Scientist: How does a helical minibinder grip a patch of beta strands where greasy side chains lie among exposed backbone groups and charged loops? The target is bacterial large ribosomal subunit protein bL21.

Target sequence: MYAVIGLNGHQYIVTEGDSITVDSLDVEEGKKLEIKEVLSIFDEKGESVTVGAPYLTKASVVCDVVAHQKGDKIRITKFKRKNRYERTIGFRPQQTVLHIKKINA

Starting binder: GHARARAYLRLAEFLLEQAKRSESPKKFEAILRALARLLRRLFKLLREDDDDDDEDGSLRRRAKRILAKARRLYREHVRRNQQ

Co-folded model of the target and the binder:
Amino acid sequence: MYAVIGLNGHQYIVTEGDSITVDSLDVEEGKKLEIKEVLSIFDEKGESVTVGAPYLTKASVVCDVVAHQKGDKIRITKFKRKNRYERTIGFRPQQTVLHIKKINA
Amino acid sequence: GHARARAYLRLAEFLLEQAKRSESPKKFEAILRALARLLRRLFKLLREDDDDDDEDGSLRRRAKRILAKARRLYREHVRRNQQ
Repeated sequence: MYAVIGLNGHQYIVTEGDSITVDSLDVEEGKKLEIKEVLSIFDEKGESVTVGAPYLTKASVVCDVVAHQKGDKIRITKFKRKNRYERTIGFRPQQTVLHIKKINA
Repeated sequence: GHARARAYLRLAEFLLEQAKRSESPKKFEAILRALARLLRRLFKLLREDDDDDDEDGSLRRRAKRILAKARRLYREHVRRNQQ
């Protein structure tokens, strides 16, 4: 069984046992999180598809907060014409790793 | 209503993009089967709404494009998995 979930303005397809990396959440490592923004549920054979309007109100996804981490370094290059210089900033986005425990449908 | 059709279409676009990115054959097939069923429901919904307006035509054209892309992805997948 797969669920389409919304989190922090992004969407993810998940199944039980998956790990996903999302933008950082203010939830302690080791705590559980229940995601109620469930857009859709579908089975592994694609025989059943349930679509929310916009969310399936009786559905949720329970996950564990596994870790908080900094992502891979990305370069942000800014060019200011008037100052005639190029600035490259190293940035590592803050991330949270979630482990999908249960899909309640 | 158009709200339901738009919701189905947005989900279909998302499923199509996720299928393109999937590296698991089982997940890819599950997504495409779900997409096919979703599109069938969307076309039925658009046909049962007998309003002959521009939005219905636009939604039908977008759905047909998604279907065409999904069928192409599936044919390529089958070819790669024929050994």

Colleague: It has to cover the nonpolar surface without stranding polar groups away from water. Binder helix 1 starts against target V4, I13 and V51, while helix 2 crosses target Y2, F42 and the loop leading to V49. All the structures and binding outcomes here are computed predictions, with none measured.

Scientist: Does the binder mutant with L15→Y and A30→L weaken or strengthen the association?

Colleague: It is predicted to weaken it greatly. In helix 1, L15 touches target F42; tyrosine also reaches V4 and I13 and hydrogen-bonds to S40. In helix 2, L30 adds target F42 and K45 to alanine's Y2 and E44. Binder L38 gains target V51, but binder K27 loses Y2 and I13, and I31 loses F42. The added bulk may push helix 2 out of place. The starting design remains the baseline.

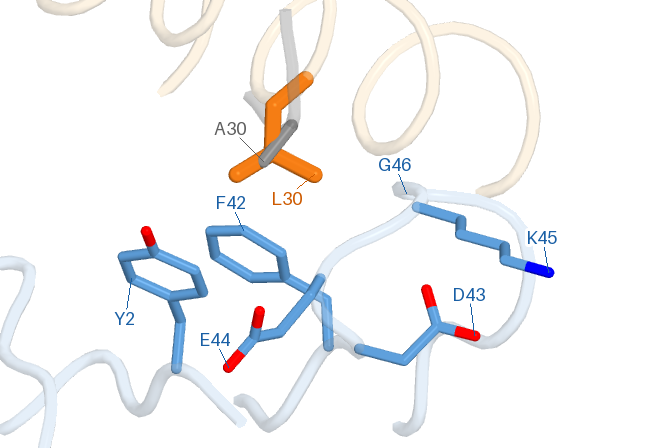
A30→L beside target Y2, F42, E44 and K45, with the old side chain gray, the new one orange and target residues blue. Each close-up shows one of several predicted models, with close polar atoms joined by dashes; a bond that most other predictions lack is treated as absent in the text.

Scientist: Do F14→E, L15→N and A34→D disrupt the association?

Colleague: Yes, severely, by prediction. Binder F14 normally covers target V4, Q11, Y12 and I13, while L15 and A34 meet F42. The mutant has no reliable placement, plausibly because burying two carboxylates and an amide against that largely nonpolar surface costs too much lost hydration.

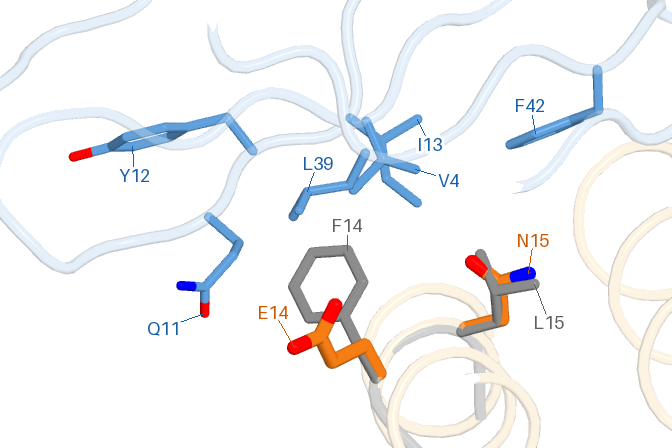
F14→E and L15→N laid onto the earlier pose, near target V4, I13 and F42.

Scientist: Do L15→W, A34→K and R41→K reduce affinity?

Colleague: Yes, predicted affinity falls sharply. Binder L15 and A34 both border target F42, and R41 hydrogen-bonds to the backbone of target V49. No convincing complex emerges. A large indole and a long, charged lysine could both crowd F42, though the mutations can't be judged separately.

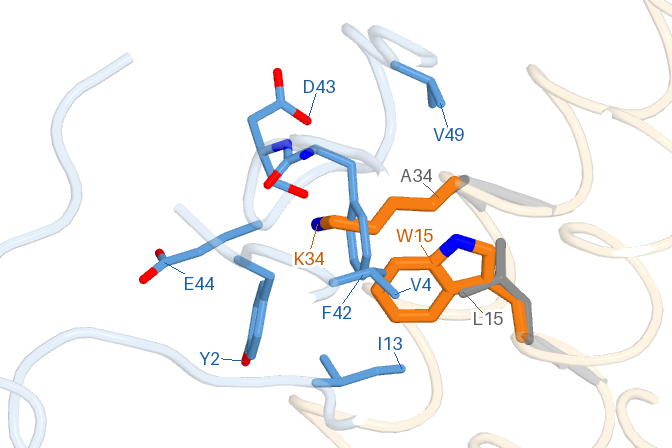
L15→W and A34→K laid onto the earlier pose, near target V4, I13 and F42.

Scientist: Do Y8→H and L15→H impair binding?

Colleague: No, they improve predicted binding, and this mutant becomes the baseline. H8 keeps tyrosine's contact with target V51, and H15 adds target I13 to F42. Binder I31 loses F42, but K27 gains a hydrogen bond to the target's I13 backbone and a salt bridge with D18, and R33 bonds to its E44 backbone. The compact rings may let helix 2 settle better; neither histidine earns the credit alone.

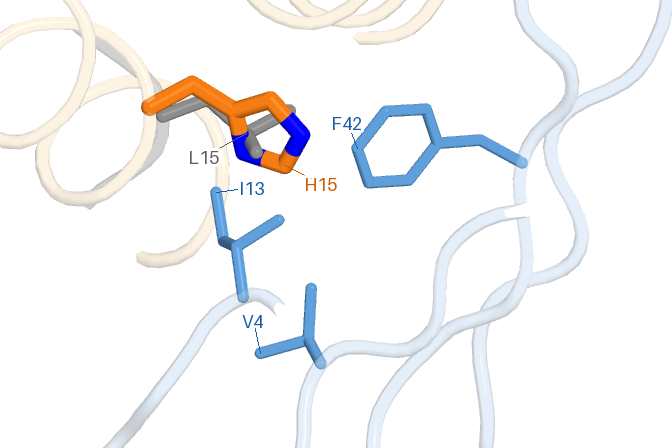
L15→H beside target V4, I13 and F42.

Scientist: Do F14→L, S22→T and R37→V weaken or strengthen the association?

Colleague: They do neither in the model, so the baseline stays. L14 retains only target Q11 from phenylalanine's broad footprint. Binder position 22, in a loop, has no lasting contact either way. V37 keeps target V49 but gives up arginine's contacts with E47 and S48, including a backbone hydrogen bond. The contacts don't explain why these losses cost so little.

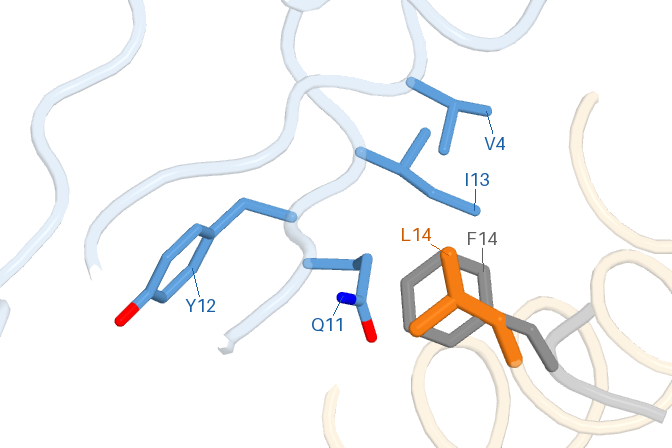
F14→L beside target V4, Q11, Y12 and I13.

Scientist: Does pairing A7→Q with F14→L disrupt the association?

Colleague: No, predicted association is essentially unaffected. Binder A7 has no steady partner, whereas glutamine reaches target V51 and hydrogen-bonds to the G52 backbone. L14 again touches just Q11. The gain might offset the loss, or leucine may simply suffice. Neither mutation is kept.

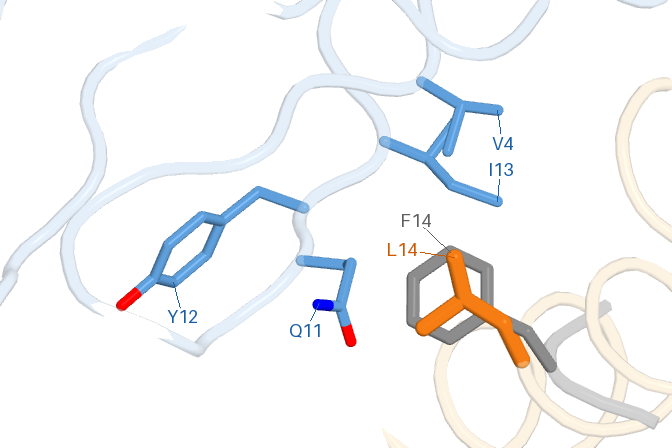
F14→L with target V4, Q11, Y12 and I13.

Scientist: Do R10→H, L11→Q and F14→Y reduce affinity?

Colleague: Yes, computed affinity drops steeply. H10 only grazes target Q11, where arginine had no steady contact. Y14 keeps phenylalanine's contacts and adds hydrogen bonds to the target backbone from Q11 to I13. Binder Q11 bonds to target S40 but loses leucine's contacts with V4 and V51. I suspect the new bonds can't repay that lost hydrophobic cover.

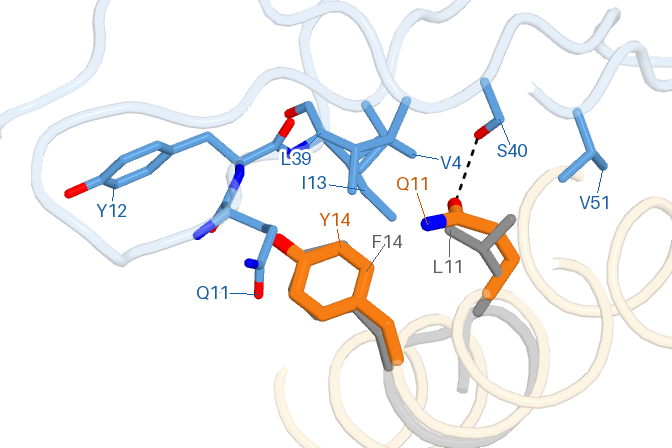
F14→Y and L11→Q among target V4, Q11, I13, S40 and V51.

Scientist: Do L11→A, K26→Y and A34→V impair binding?

Colleague: Yes, predicted binding is badly impaired, and the binder's position becomes uncertain. Alanine is probably too short to span target V4, S40 and V51 as L11 does, while branched valine may crowd target F42. Binder K26 only brushes target Y2 and E44 to begin with.

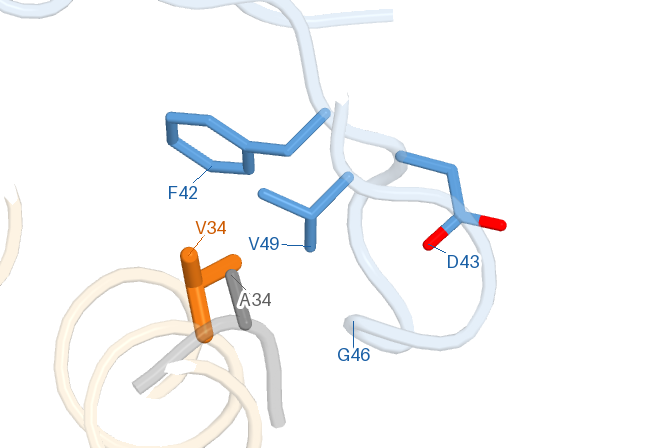
A34→V near target F42, G46 and V49.

Scientist: Do A7→F, L11→G and R33→E weaken or strengthen the association?

Colleague: They weaken it greatly in the prediction, leaving no trustworthy arrangement. Phenylalanine replaces an alanine with no steady contact. Glycine removes L11's hydrophobic side chain and tends to loosen helices. Glutamate can't donate R33's hydrogen bond to the target's E44 backbone, and may be repelled by that acidic loop.

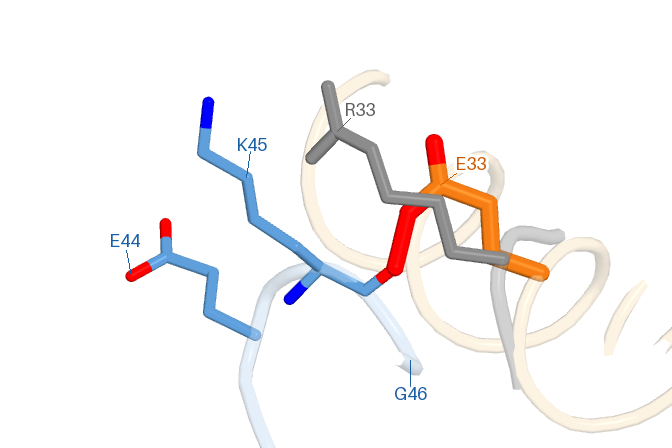
R33→E beside target E44, K45 and G46.

Scientist: Do R10→D, R37→A and R41→Q disrupt the association?

Colleague: No, the modelled association holds about level, and the baseline stands. Binder position 10 stays clear of the target despite the charge reversal. A37 retains only target V49, and Q41 preserves arginine's hydrogen bond to the V49 backbone. A neutral donor appears adequate there.

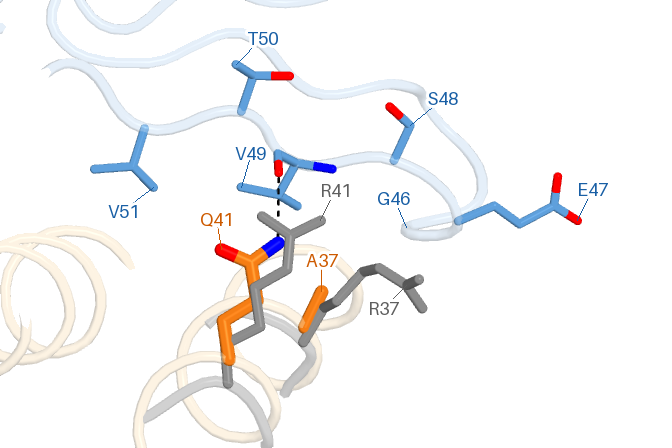
R37→A and R41→Q along target E47, S48 and V49.

Scientist: Do Q18→E, K27→R and R37→A reduce affinity?

Colleague: No, predicted affinity seems steady, so nothing carries forward. Binder E18 touches target I13 as glutamine does. R27 keeps lysine's Y2 contact, I13 backbone bond and D18 salt bridge, though it no longer lies snugly against I13. A37 again sheds the contacts with target E47 and S48, which look dispensable.

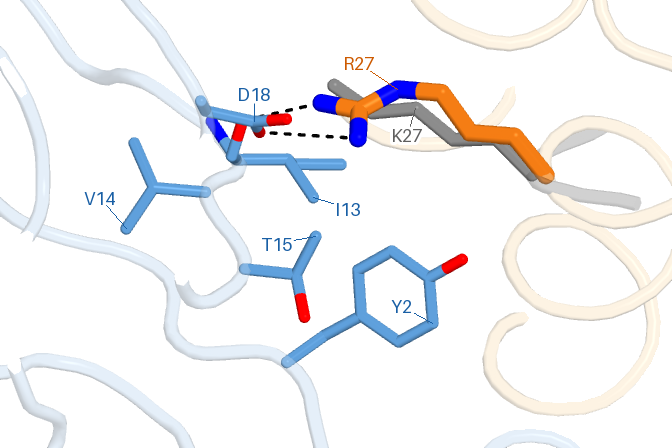
K27→R near target Y2, I13 and D18.

Scientist: Do A34→M, R37→N and R41→Q impair binding?

Colleague: Yes, expected binding is far poorer, with no dependable fit. Q41 and the loss of R37's reach along the target loop have both been tolerated. Suspicion therefore falls on methionine, which needs much more room than A34 beside target F42, although N37 isn't tested separately.

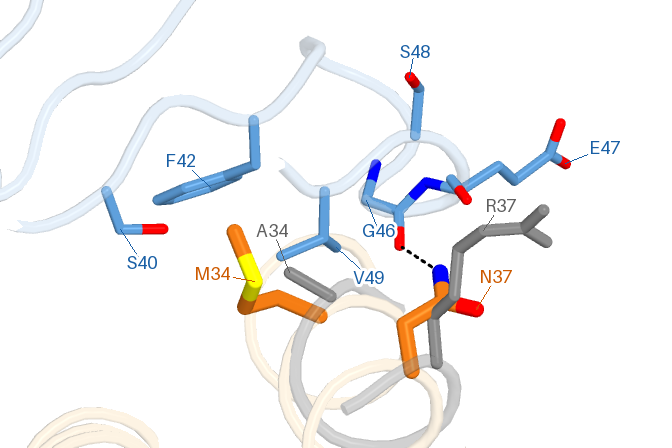
R37→N and A34→M near target F42, E47 and V49.

Scientist: Do F14→Y, A30→Q and R41→I weaken or strengthen the association?

Colleague: They are predicted to weaken it drastically, and the complex is poorly defined. Tyrosine adds a hydroxyl where F14 covers the target strand around I13. Glutamine enlarges A30 against target Y2 and E44, and isoleucine's side chain can't hydrogen-bond to the V49 backbone. Any of these could contribute.

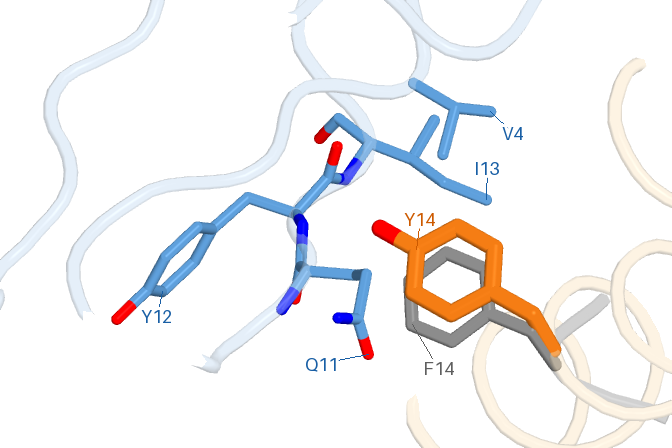
F14→Y laid onto the earlier pose, near target V4, Q11, Y12 and I13.

Scientist: Do H8→Y, A34→I and R37→M disrupt the association?

Colleague: Yes, the computed association is heavily disrupted, with no clear docking position. Y8 merely restores the starting residue beside target V51, and M37 gives up a backbone bond that other mutants manage without. Isoleucine pressing into target F42 is the likeliest trouble.

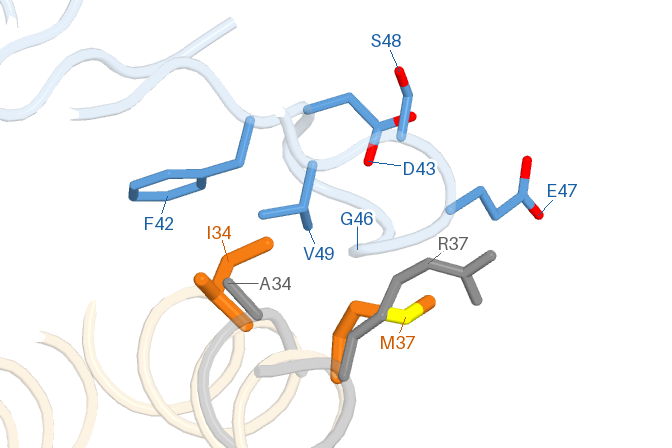
R37→M and A34→I near target F42, G46 and V49.

Scientist: Do F14→L and A34→H reduce affinity?

Colleague: Yes, predicted affinity is much lower. L14 shrinks back to target Q11, as in the mutants that tolerate it, which points to H34. That ring reaches target G46 and S48 as well as F42, and binder R37 gains a salt bridge with target E47. Yet binder H8 loses V51, and L11 loses V4 and S40. Histidine may act as a wedge, lifting helix 1 away.

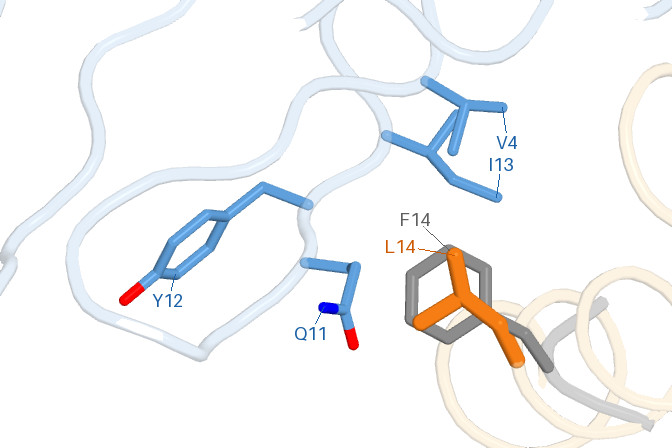
F14→L alongside target V4, Q11, Y12 and I13.

Scientist: Do R10→N, R33→W and A34→E impair binding?

Colleague: Yes, modelled binding suffers greatly, and no placement is credible. Binder R10 has no steady contact to lose. Tryptophan replaces the flexible arginine that follows target E44, K45 and G46, while glutamate brings both bulk and charge against target F42. Either seems a poor match.

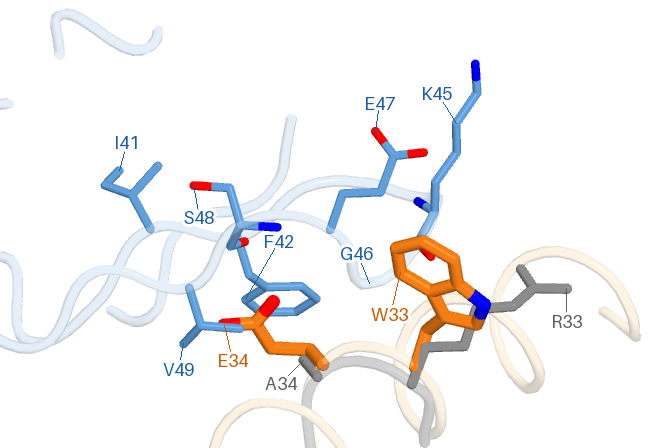
R33→W and A34→E laid onto the earlier pose, near target F42, K45 and G46.

Scientist: Do A7→Q, K27→R and R41→K weaken or strengthen the association?

Colleague: They strengthen it in the prediction, making this the new baseline. Q7 adds contact with target V51. R27 preserves the Y2 contact, I13 backbone bond and D18 salt bridge. K41 keeps the V49 backbone bond and also rests against that valine, while binder R37 gains a bond to the target's G46 backbone. Q7 and R27 each appear in mutants that stay level, so the benefit may come from K41 or from the combination.

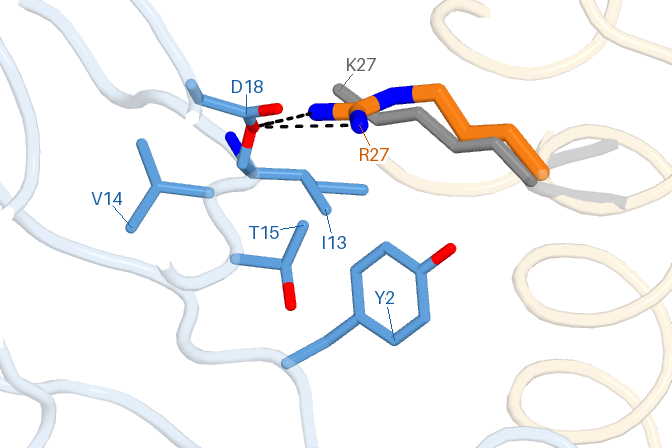
K27→R beside target Y2, I13 and D18.

Scientist: Do Q18→T and R37→V disrupt the association?

Colleague: No, predicted association barely changes, and the baseline is retained. Binder T18 still touches target I13. V37 lies against target G46 and V49 but forfeits arginine's backbone bonds to G46 and E47. Such bonds at the rim may gain little over bonds to water.

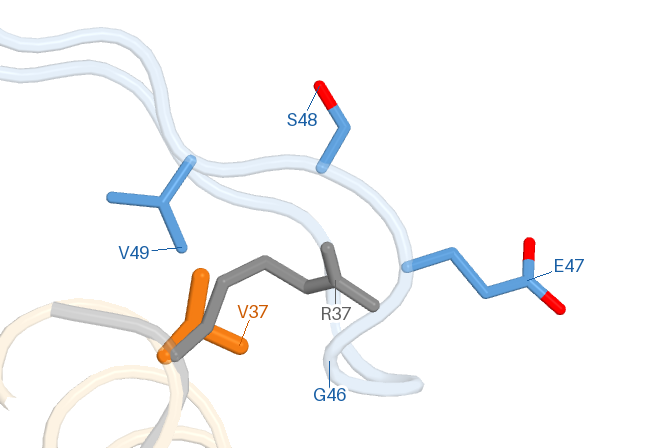
R37→V beside target G46, E47, S48 and V49.

Scientist: Which design comes out best overall?

Colleague: The one carrying A7→Q, Y8→H, L15→H, K27→R and R41→K. Its predicted binding is far better than the starting design's, and its interface is modelled with confidence.

Final binder: GHARARQHLRLAEFHLEQAKRSESPKRFEAILRALARLLRKLFKLLREDDDDDDEDGSLRRRAKRILAKARRLYREHVRRNQQ

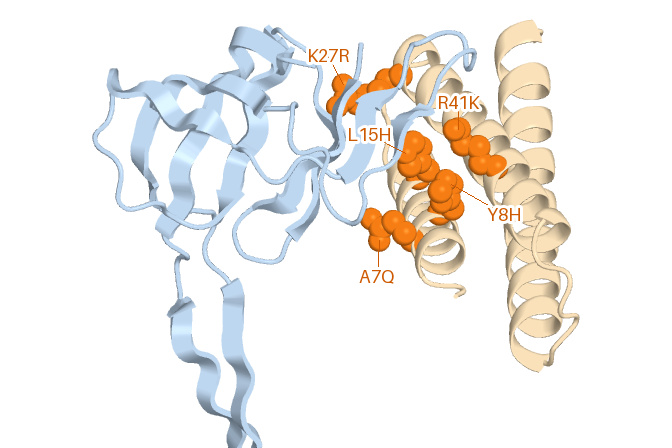
The whole final complex, with the target pale blue, the binder pale orange and side chains that differ from the start as orange spheres.

Scientist: What does this target want from a binder?

Colleague: The predictions favor a close-fitting, largely nonpolar center: binder L11 across target V4 and V51, a compact H15 by target I13 and F42, and alanines at binder positions 30 and 34, facing Y2 and F42. Binder position 14 accepts phenylalanine or leucine. Around that center, they favor Q7 and H8 beside target V51, a positive residue at 27 for target D18, R33 on the E44 loop, and a hydrogen-bond donor at 41, such as lysine, for the V49 backbone. Binder positions 10, 18 and 37 are more forgiving.

Avoid enlarging A34 or A30, shrinking L11 or making it polar, and putting bulky aromatics at 15. Every mutant doing so is predicted to fare far worse, although each carries other mutations too. Extra contacts seem to help only when both helices stay seated.